The target is a cadherin domain of human Cadherin-19: GWVWNQFFVPEEMNTTSHHIGQLRSDLDNGNNSFQYKLLGAGAGSTFIIDERTGDIYAIQKLDREERSLYILRAQVIDIATGRAVEPESEFVIKVSDINDNEPKF

The starting binder is a nanobody, numbered sequentially along its chain: QVQLVESGGGLVQAGDSLRVSCAGSGFTISKYLLGWFRQAPGKEREFVASIFGPNVTNYADSVRGRFTISRDNAESMMYLQMNSLKPEDTAVYYCAASSDLKGNIYDEEGYEYWGQGTQVTVSS

Backbone model:
């Protein structure tokens, strides 16, 4: 099955790439037999997945006021057979405010 | 000013290997998204491979397993090692770079800077 959590990325990063987290199948034993794919709005543009490892990076500067949430889909394909290893699954990346941790009464 | 210059193209036979190179100047190569594209006669320019960050790589399906993208940050060079070449790989190969991707890594519109191209011809 898929191994992941909801991901957060701060807005206004000052690097050319920022590691967000990793999507991986627990069937992946590290022998490079799988290809990870990212789909949906922002896939291949704002967010790039390492097709070998499932690591996800933000490669564009994010603006929480423009878009605070991305709904994406993950696939993992067995390279030799072309078949899905896991069902396609949806996940969310949230753009967080740099200092928005103040409690409210 | 950002400049990219490809080299290493040539005529080879099917099954041969060839390495094309891209020399970058005017920028810090390790901080850019880098890519190789190719254009066969009469066809649109198409994505081949990309590299960025801590050596995160992506490949077009048609070249995965045969081509390897790499870079040398100290020498400001990017490379494409092409093994098991096929006549279908015949194309002008372009290197590309972007500091701020304006589209998709798979699309030429996403890249800001381009080299002049180097011809690779694979005979049967």
């Amino acid at each position: 099955g898929w191994v992941w959590n909801q991901f957060f990325v701060p807005e206004e990063m000052n690097t050319t790439s920022h590691h967000i987290g990793q999507l991986r199948s627990d069937l992946d034993n590290g022998n490079n037999s799988f290809q990870y794919k990212l789909l949906g709005a922002g896939a291949g543009s704002t967010f790039i997945i390492d097709e070998r490892t499932g690591d996800i990076y933000a490669i564009q500067k994010l603006d929480r006021e423009e878009r605070s949430l991305y709904i994406l889909r993950a696939q993992v394909i067995d390279i030799a057979t072309g078949r899905a290893v896991e069902p396609e699954s949806e996940f969310v990346i949230k753009v967080s405010d740099i200092n928005d941790n103040e409690p409210k009464f | 000013q950002v400049q990219l210059v490809e080299s290493g193209g040539g005529l080879v036979q099917a099954g041969d290997s060839l390495r094309v190179s891209c020399a970058g100047s005017g920028f810090t190569i390790s901080k850019y998204l880098l890519g190789w594209f190719r254009q066969a006669p009469g066809k649109e320019r198409e994505f081949v491979a990309s590299i960025f960050g801590p050596n995160v790589t992506n490949y077009a399906d048609s070249v995965r397993g045969r081509f390897t993208i790499s870079r040398d940050n100290a020498e400001s060079m990017m490379y494409l090692q092409m093994n098991s070449l096929k006549p279908e790989d015949t194309a002008v190969y372009y290197c590309a770079a972007s500091s701020d991707l304006k589209g998709n890594i798979y699309d030429e519109e996403g890249y800001e800077y381009w080299g002049q191209g180097t011809q690779v011809t694979v005979s049967s």

All structures and outcomes here are computed predictions about the interface, and none has been measured.

What do N104Y and I105V do together in the binder's CDR3? Asn104 rests against the target's Gly44, while Ile105 makes a backbone hydrogen bond to that glycine and packs on target Ile48. Predicted binding is much weaker, and the variant cannot be placed reliably. Tyrosine may crowd the target loop, or the shorter valine may lose its reach to Ile48. The starting design remains the parent for the next step.

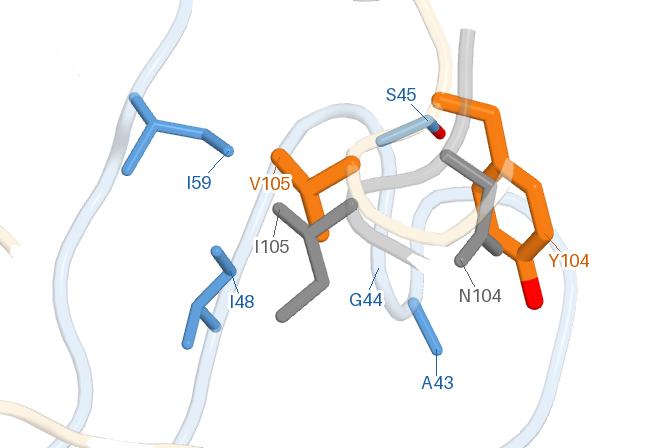
N104Y and I105V near target Gly44 and Ile48, with old side chains in gray, new ones in orange and target residues in blue. Each close-up shows one of several predicted models, with close polar atoms joined by dashes; the text follows the consensus of the predictions, so the two can differ.

What if L101Y is paired with I105L? The binder's Leu101, also in CDR3, packs on target Ser45 and Ile59 and hydrogen-bonds through its backbone to Gln60, while Ile105 lies against target Ile48. The pair is predicted to weaken binding and is dropped. With no dependable pose, either the larger, more polar tyrosine or leucine's different branching could be responsible.

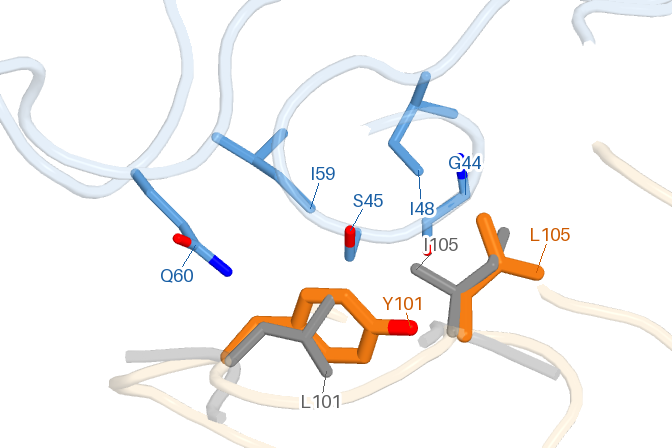
L101Y and I105L with target Gly44, Ser45, Ile48, Ile59 and Gln60.

How does the binder respond to F52L with N104I? Its Phe52, in CDR2, lies across target Ser17, Ile48, Tyr57 and Ile59, and its Asn104 touches target Gly44. Predicted affinity falls sharply, so the parent stays. The pose is uncertain, but leucine may cover this largely hydrophobic patch less well than a flat ring, and isoleucine lacks asparagine's hydrogen-bonding amide.

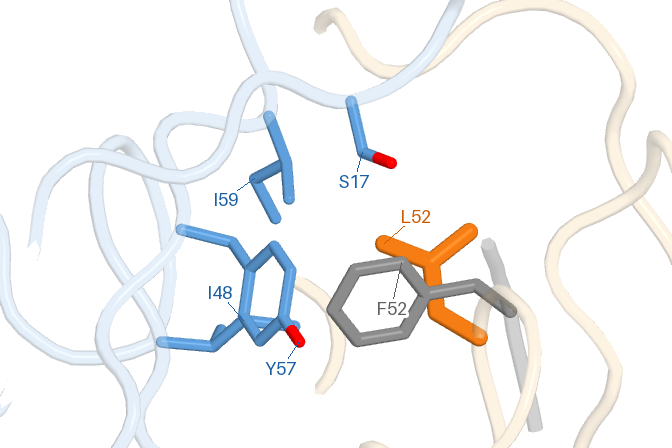
F52L with target Ser17, Ile48, Tyr57 and Ile59.

Do G53A and Y106H change the picture? The binder's Gly53, in CDR2, only grazes target Ser17, and its Tyr106, in CDR3, only grazes target Gly44. These mutations are expected to hurt, and neither is kept. No trustworthy pose emerges, and such faint original contacts do not explain the result.

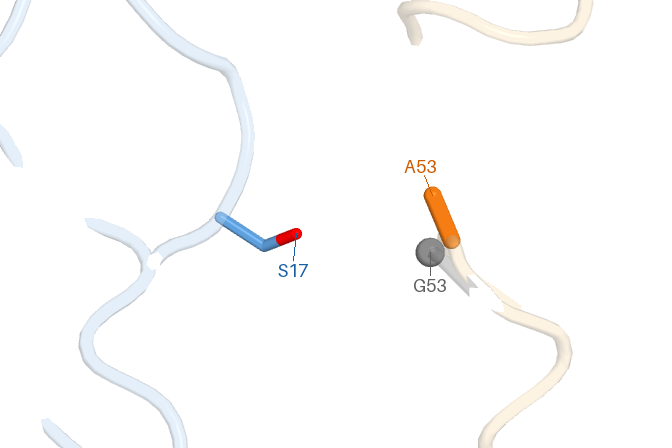
G53A beside target Ser17.

What comes of K31E with L101F? The binder's Lys31, in CDR1, hardly reaches target Thr16, while Leu101 sits on target Ser45 and Ile59. Predicted binding is about the same, and the parent is retained. Glu31 stays peripheral. Phe101 keeps the backbone bond to target Gln60 and the packing on Ile59, trading Ser45 for Thr16, and binder Tyr106 settles against target Gly44. Position 101 therefore seems to have room for a ring, and the charge at 31 may matter little.

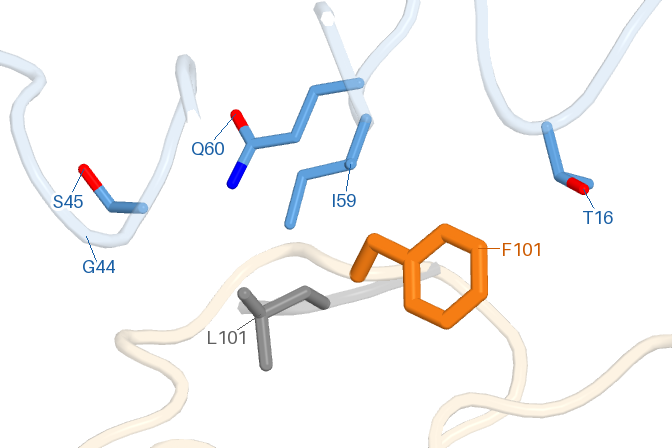
L101F with target Thr16, Gly44, Ser45, Ile59 and Gln60.

How does I105V fare alongside G103R? The binder's Gly103, in CDR3, brushes target Gly44, Ser45 and Gln60, and Ile105 contacts target Gly44 and Ile48. The combination is predicted to diminish binding greatly and is set aside. It yields no reliable pose. Valine at 105 is common to two large losses, which makes it suspect, although the long, charged arginine could also contribute.

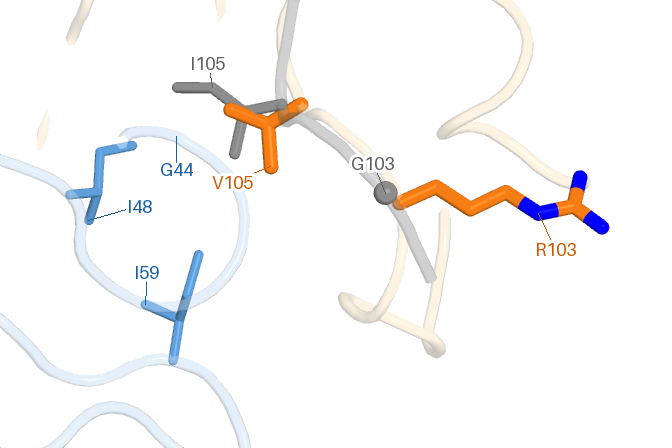
G103R and I105V with target Gly44, Ile48 and Ile59.

What happens with P54S alone? The binder's Pro54, in CDR2, packs against the ring of target Tyr57. Predicted binding is weaker, so proline stays. Although the new pose is unresolved, serine probably gives up both a nonpolar surface suited to an aromatic ring and the stiffness that proline lends a loop.

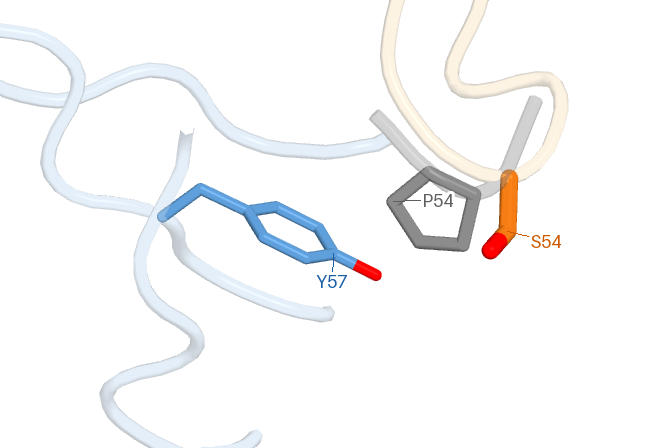
P54S beside target Tyr57.

What is the effect of N58F with G103K? The binder's Asn58, in CDR2, lightly touches target Ile48, Ile49 and Glu51, while Gly103 skims target Gly44 and Ser45. Predicted affinity drops steeply, and the parent is unchanged. The complex cannot be modelled with confidence. Phenylalanine may fit poorly against the target strand, or a long, positive side chain may be unwelcome at 103, as the arginine variant also allows.

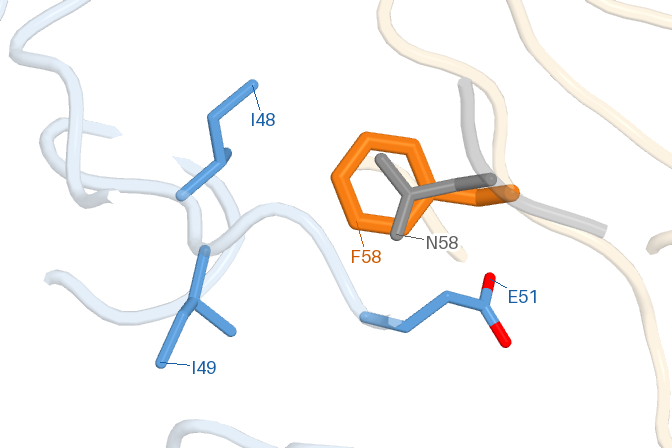
N58F with target Ile48, Ile49 and Glu51.

What does Y59S do? The binder's Tyr59, at the end of CDR2, makes only marginal contact with target Glu51. This mutation is predicted to strengthen binding greatly, and the variant becomes the parent. Ser59 hydrogen-bonds through its backbone to target Gln35 and Glu51, and its hydroxyl also bonds to Glu51. Binder Thr57 gains backbone and side-chain hydrogen bonds with Glu51, and binder Asn58 bonds to the backbone of target Ile49. Removing the bulky ring apparently lets this stretch settle against the target, outweighing the loss of a salt bridge between binder Arg64 and Glu51.

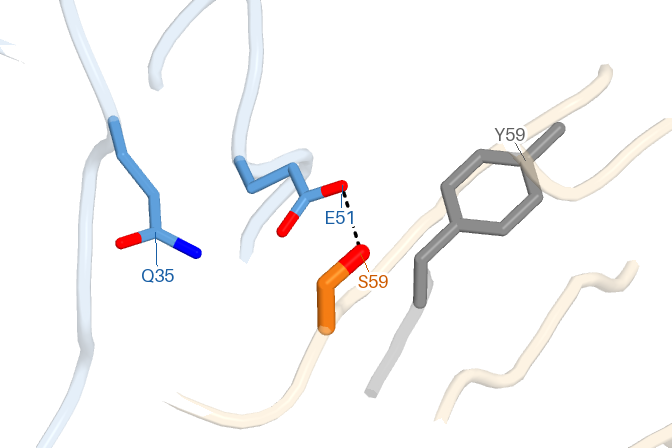
Y59S with target Gln35 and Glu51.

How do V56Y and T57K play out on this parent? In CDR2, the binder's Val56 packs on target Ile48, Asp50 and Tyr57, and Thr57 hydrogen-bonds to target Glu51. Predicted binding is far weaker, and both are discarded. No pose is convincing. Lysine might seem a natural partner for glutamate, but it removes a short hydroxyl already well placed, while tyrosine may overfill valine's site.

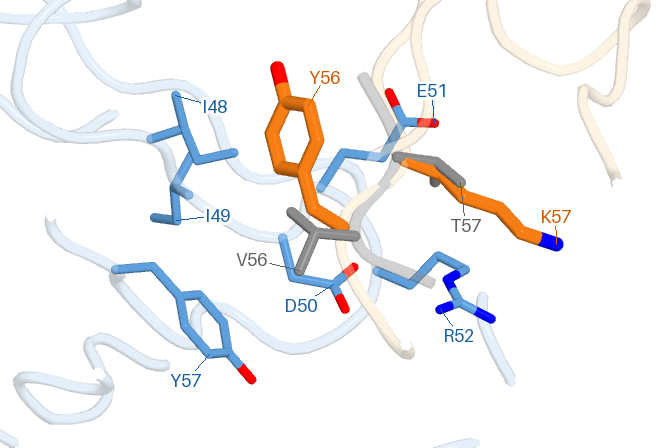
V56Y and T57K, laid onto the parent's pose, with target Ile48, Asp50, Glu51 and Tyr57.

What about V56H by itself? It replaces the binder's small, nonpolar contact with target Ile48, Asp50 and Tyr57. The change is expected to hurt badly, so valine remains. His56 hydrogen-bonds to target Asp50 and Tyr57 and packs on both and on Asp55, but it no longer touches Ile48. The new polar bonds apparently cannot repay the loss of a snug hydrophobic fit.

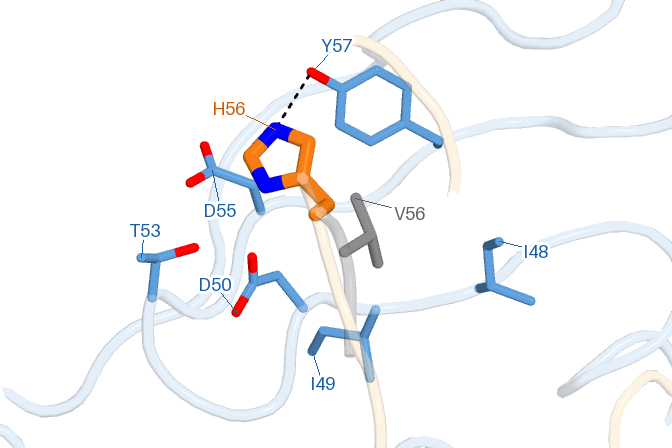
V56H with target Ile48, Asp50, Asp55 and Tyr57.

And how does V56W compare? Here tryptophan takes the place of the binder's valine among target Ile48, Asp50 and Tyr57. Predicted affinity falls a long way, and the parent stands. The pose is undetermined, but all three rings tried here accompany large losses, suggesting a site that suits a compact aliphatic side chain.

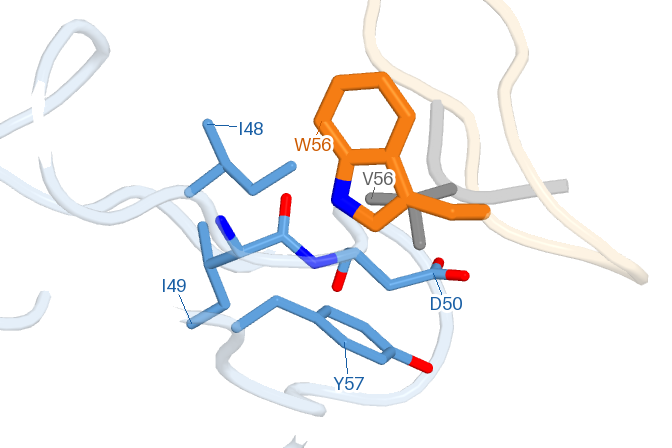
V56W with target Ile48, Asp50 and Tyr57.

What follows from D100E? The binder's Asp100, in CDR3, has no lasting contact with the target. Predicted binding is essentially unchanged, and the mutation is not carried forward. Glu100 finds no steady partner either, though binder Thr57 now also packs on target Glu51. Lengthening a side chain that keeps its charge and stays off the interface probably alters little.

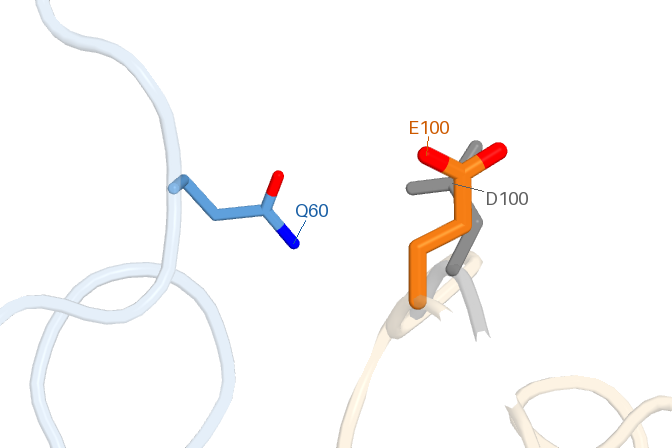
D100E with target Gln60.

What does S59D bring? The binder's Ser59 uses its backbone to bond with target Gln35 and Glu51, and its hydroxyl to bond with Glu51. The mutation is predicted to weaken binding severely, so serine is kept. There is no reliable pose, but aspartate would replace a hydrogen-bond donor with a negative charge beside the target's glutamate, a likely source of repulsion.

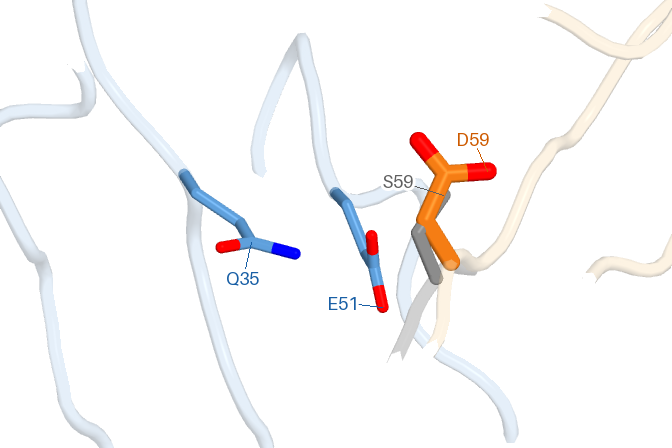
S59D with target Gln35 and Glu51.

How does the binder take T57H with Y106V? Its Thr57 holds target Glu51 through backbone and side chain, while Tyr106 just brushes target Gly44. Predicted binding is much weaker, and the pair is dropped. The binder's placement is uncertain. Histidine, like lysine before it, may be unable to reproduce threonine's close bond to Glu51, though losing the ring at 106 could matter too.

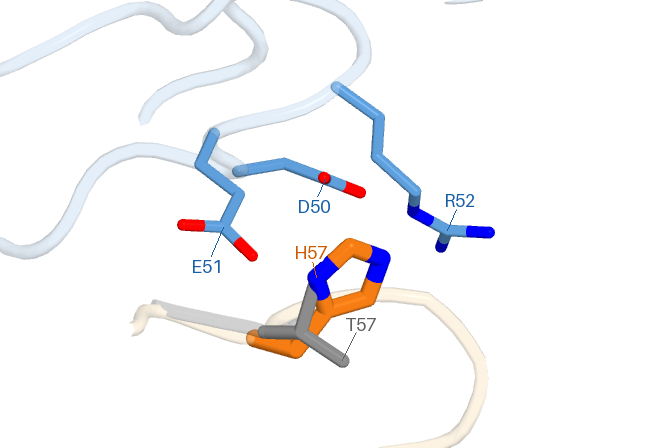
T57H, laid onto the parent's pose, with target Asp50, Glu51 and Arg52.

What results from G53L with G103H? In this parent, the binder's Gly53 has no steady target contact, and Gly103 only skims target Gly44 and Ser45. The pair is predicted to boost binding, and both mutations enter the new parent. Leu53 makes a backbone hydrogen bond to target Ser17, His103 remains at the fringe, and binder Leu101 loses its packing on target Ser45. The new bond may account for the gain, but neither mutation was tried alone. Evidently neither position requires glycine, so the earlier losses cannot be blamed simply on adding a side chain there.

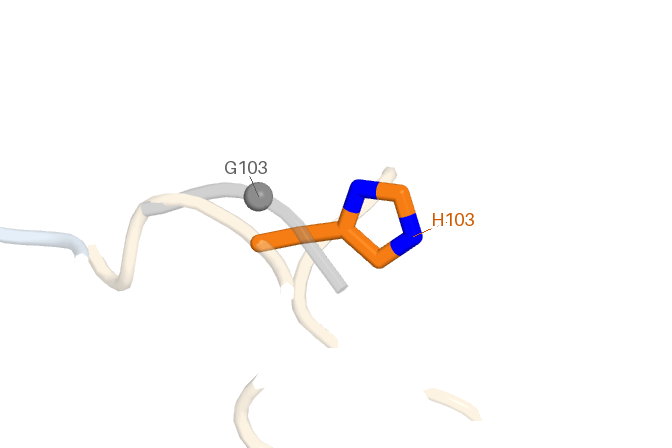
G103H, with no target residue close enough to be drawn.

What do S59V and I105T do to this design? The binder's Ser59 bonds to target Gln35 and Glu51, and Ile105 packs on target Gly44 and Ile48 while bonding to the Gly44 backbone. Predicted affinity falls heavily, leaving the parent in place. No pose can be trusted, but both swaps look mismatched: valine removes a hydroxyl from a polar site, and threonine adds one at a hydrophobic contact.

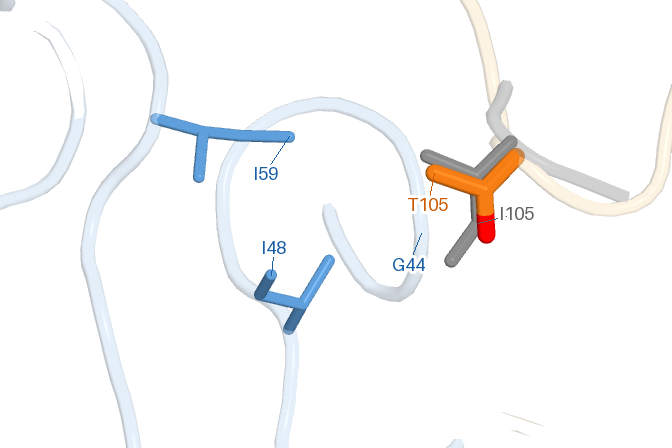
I105T, laid onto the parent's pose, with target Gly44, Ile48 and Ile59.

What happens when I105A joins Y106S? The binder's Ile105 and Tyr106 both pack on target Gly44 in this parent, and Ile105 also reaches target Ile48. The mutations are predicted to diminish binding strongly and are not kept. The pose is again unclear. Shrinking both side chains probably strips away much of the surface that CDR3 presses against the target.

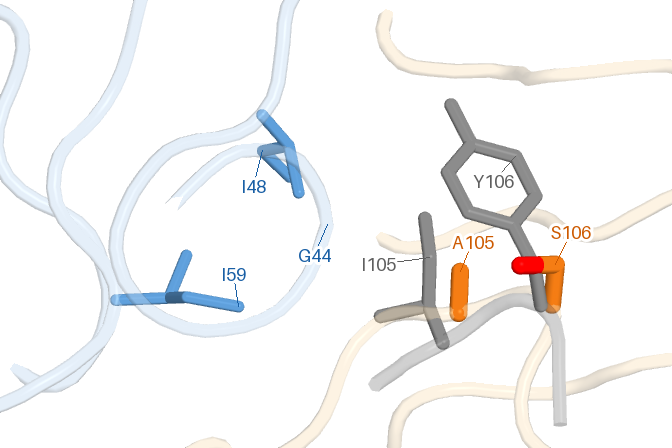
I105A and Y106S, laid onto the parent's pose, with target Gly44, Ile48 and Ile59.

The best design overall carries G53L, Y59S and G103H, and its predicted binding is much stronger than that of the starting nanobody: QVQLVESGGGLVQAGDSLRVSCAGSGFTISKYLLGWFRQAPGKEREFVASIFLPNVTNSADSVRGRFTISRDNAESMMYLQMNSLKPEDTAVYYCAASSDLKHNIYDEEGYEYWGQGTQVTVSS

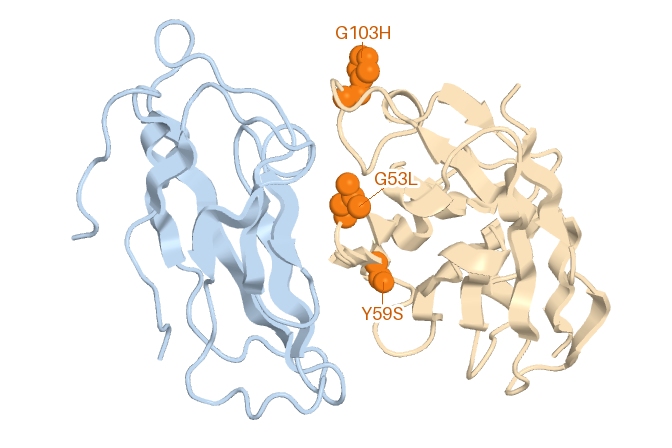
The final complex, with the target in pale blue, the binder in pale orange and side chains that differ from the start as orange spheres.

The predictions favor a binder whose CDR2 combines hydrophobic packing with short polar side chains. Binder Phe52 covers target Thr16, Ser17, Ile48 and Ile59, Pro54 rests on target Tyr57, and compact Val56 fits among target Ile48, Asp50 and Tyr57. Small hydroxyl side chains at binder positions 57 and 59 suit target Glu51, with Ser59 giving the clearest single gain. Binder Asn58 bonds to the backbone of target Ile49, and the backbones of binder Leu53 and Asn55 bond to target Ser17 and Arg52. The framework contributes too: Asp61 forms a salt bridge with target Lys37, and Arg64 contacts target Gln35, Ile77 and Ile79, despite lying near the like charge of Lys37.

In CDR3, the predictions favor keeping Asn104, Ile105 and Tyr106 against the target's Gly44 loop, with Asn104 bonding to the backbone of target Ala43 and Ile105 reaching target Ile48. Every replacement of these three accompanied weaker predicted binding, though always alongside a second mutation. Binder position 101 bonds to target Gln60 through its backbone and appears to accept leucine or phenylalanine, while positions 31 and 100 seem tolerant of the changes tried. The clearest things to avoid are rings at binder position 56, tyrosine or aspartate at 59, and serine in place of Pro54. Paired mutations also cast doubt on larger side chains at 57 and on arginine or lysine at 103.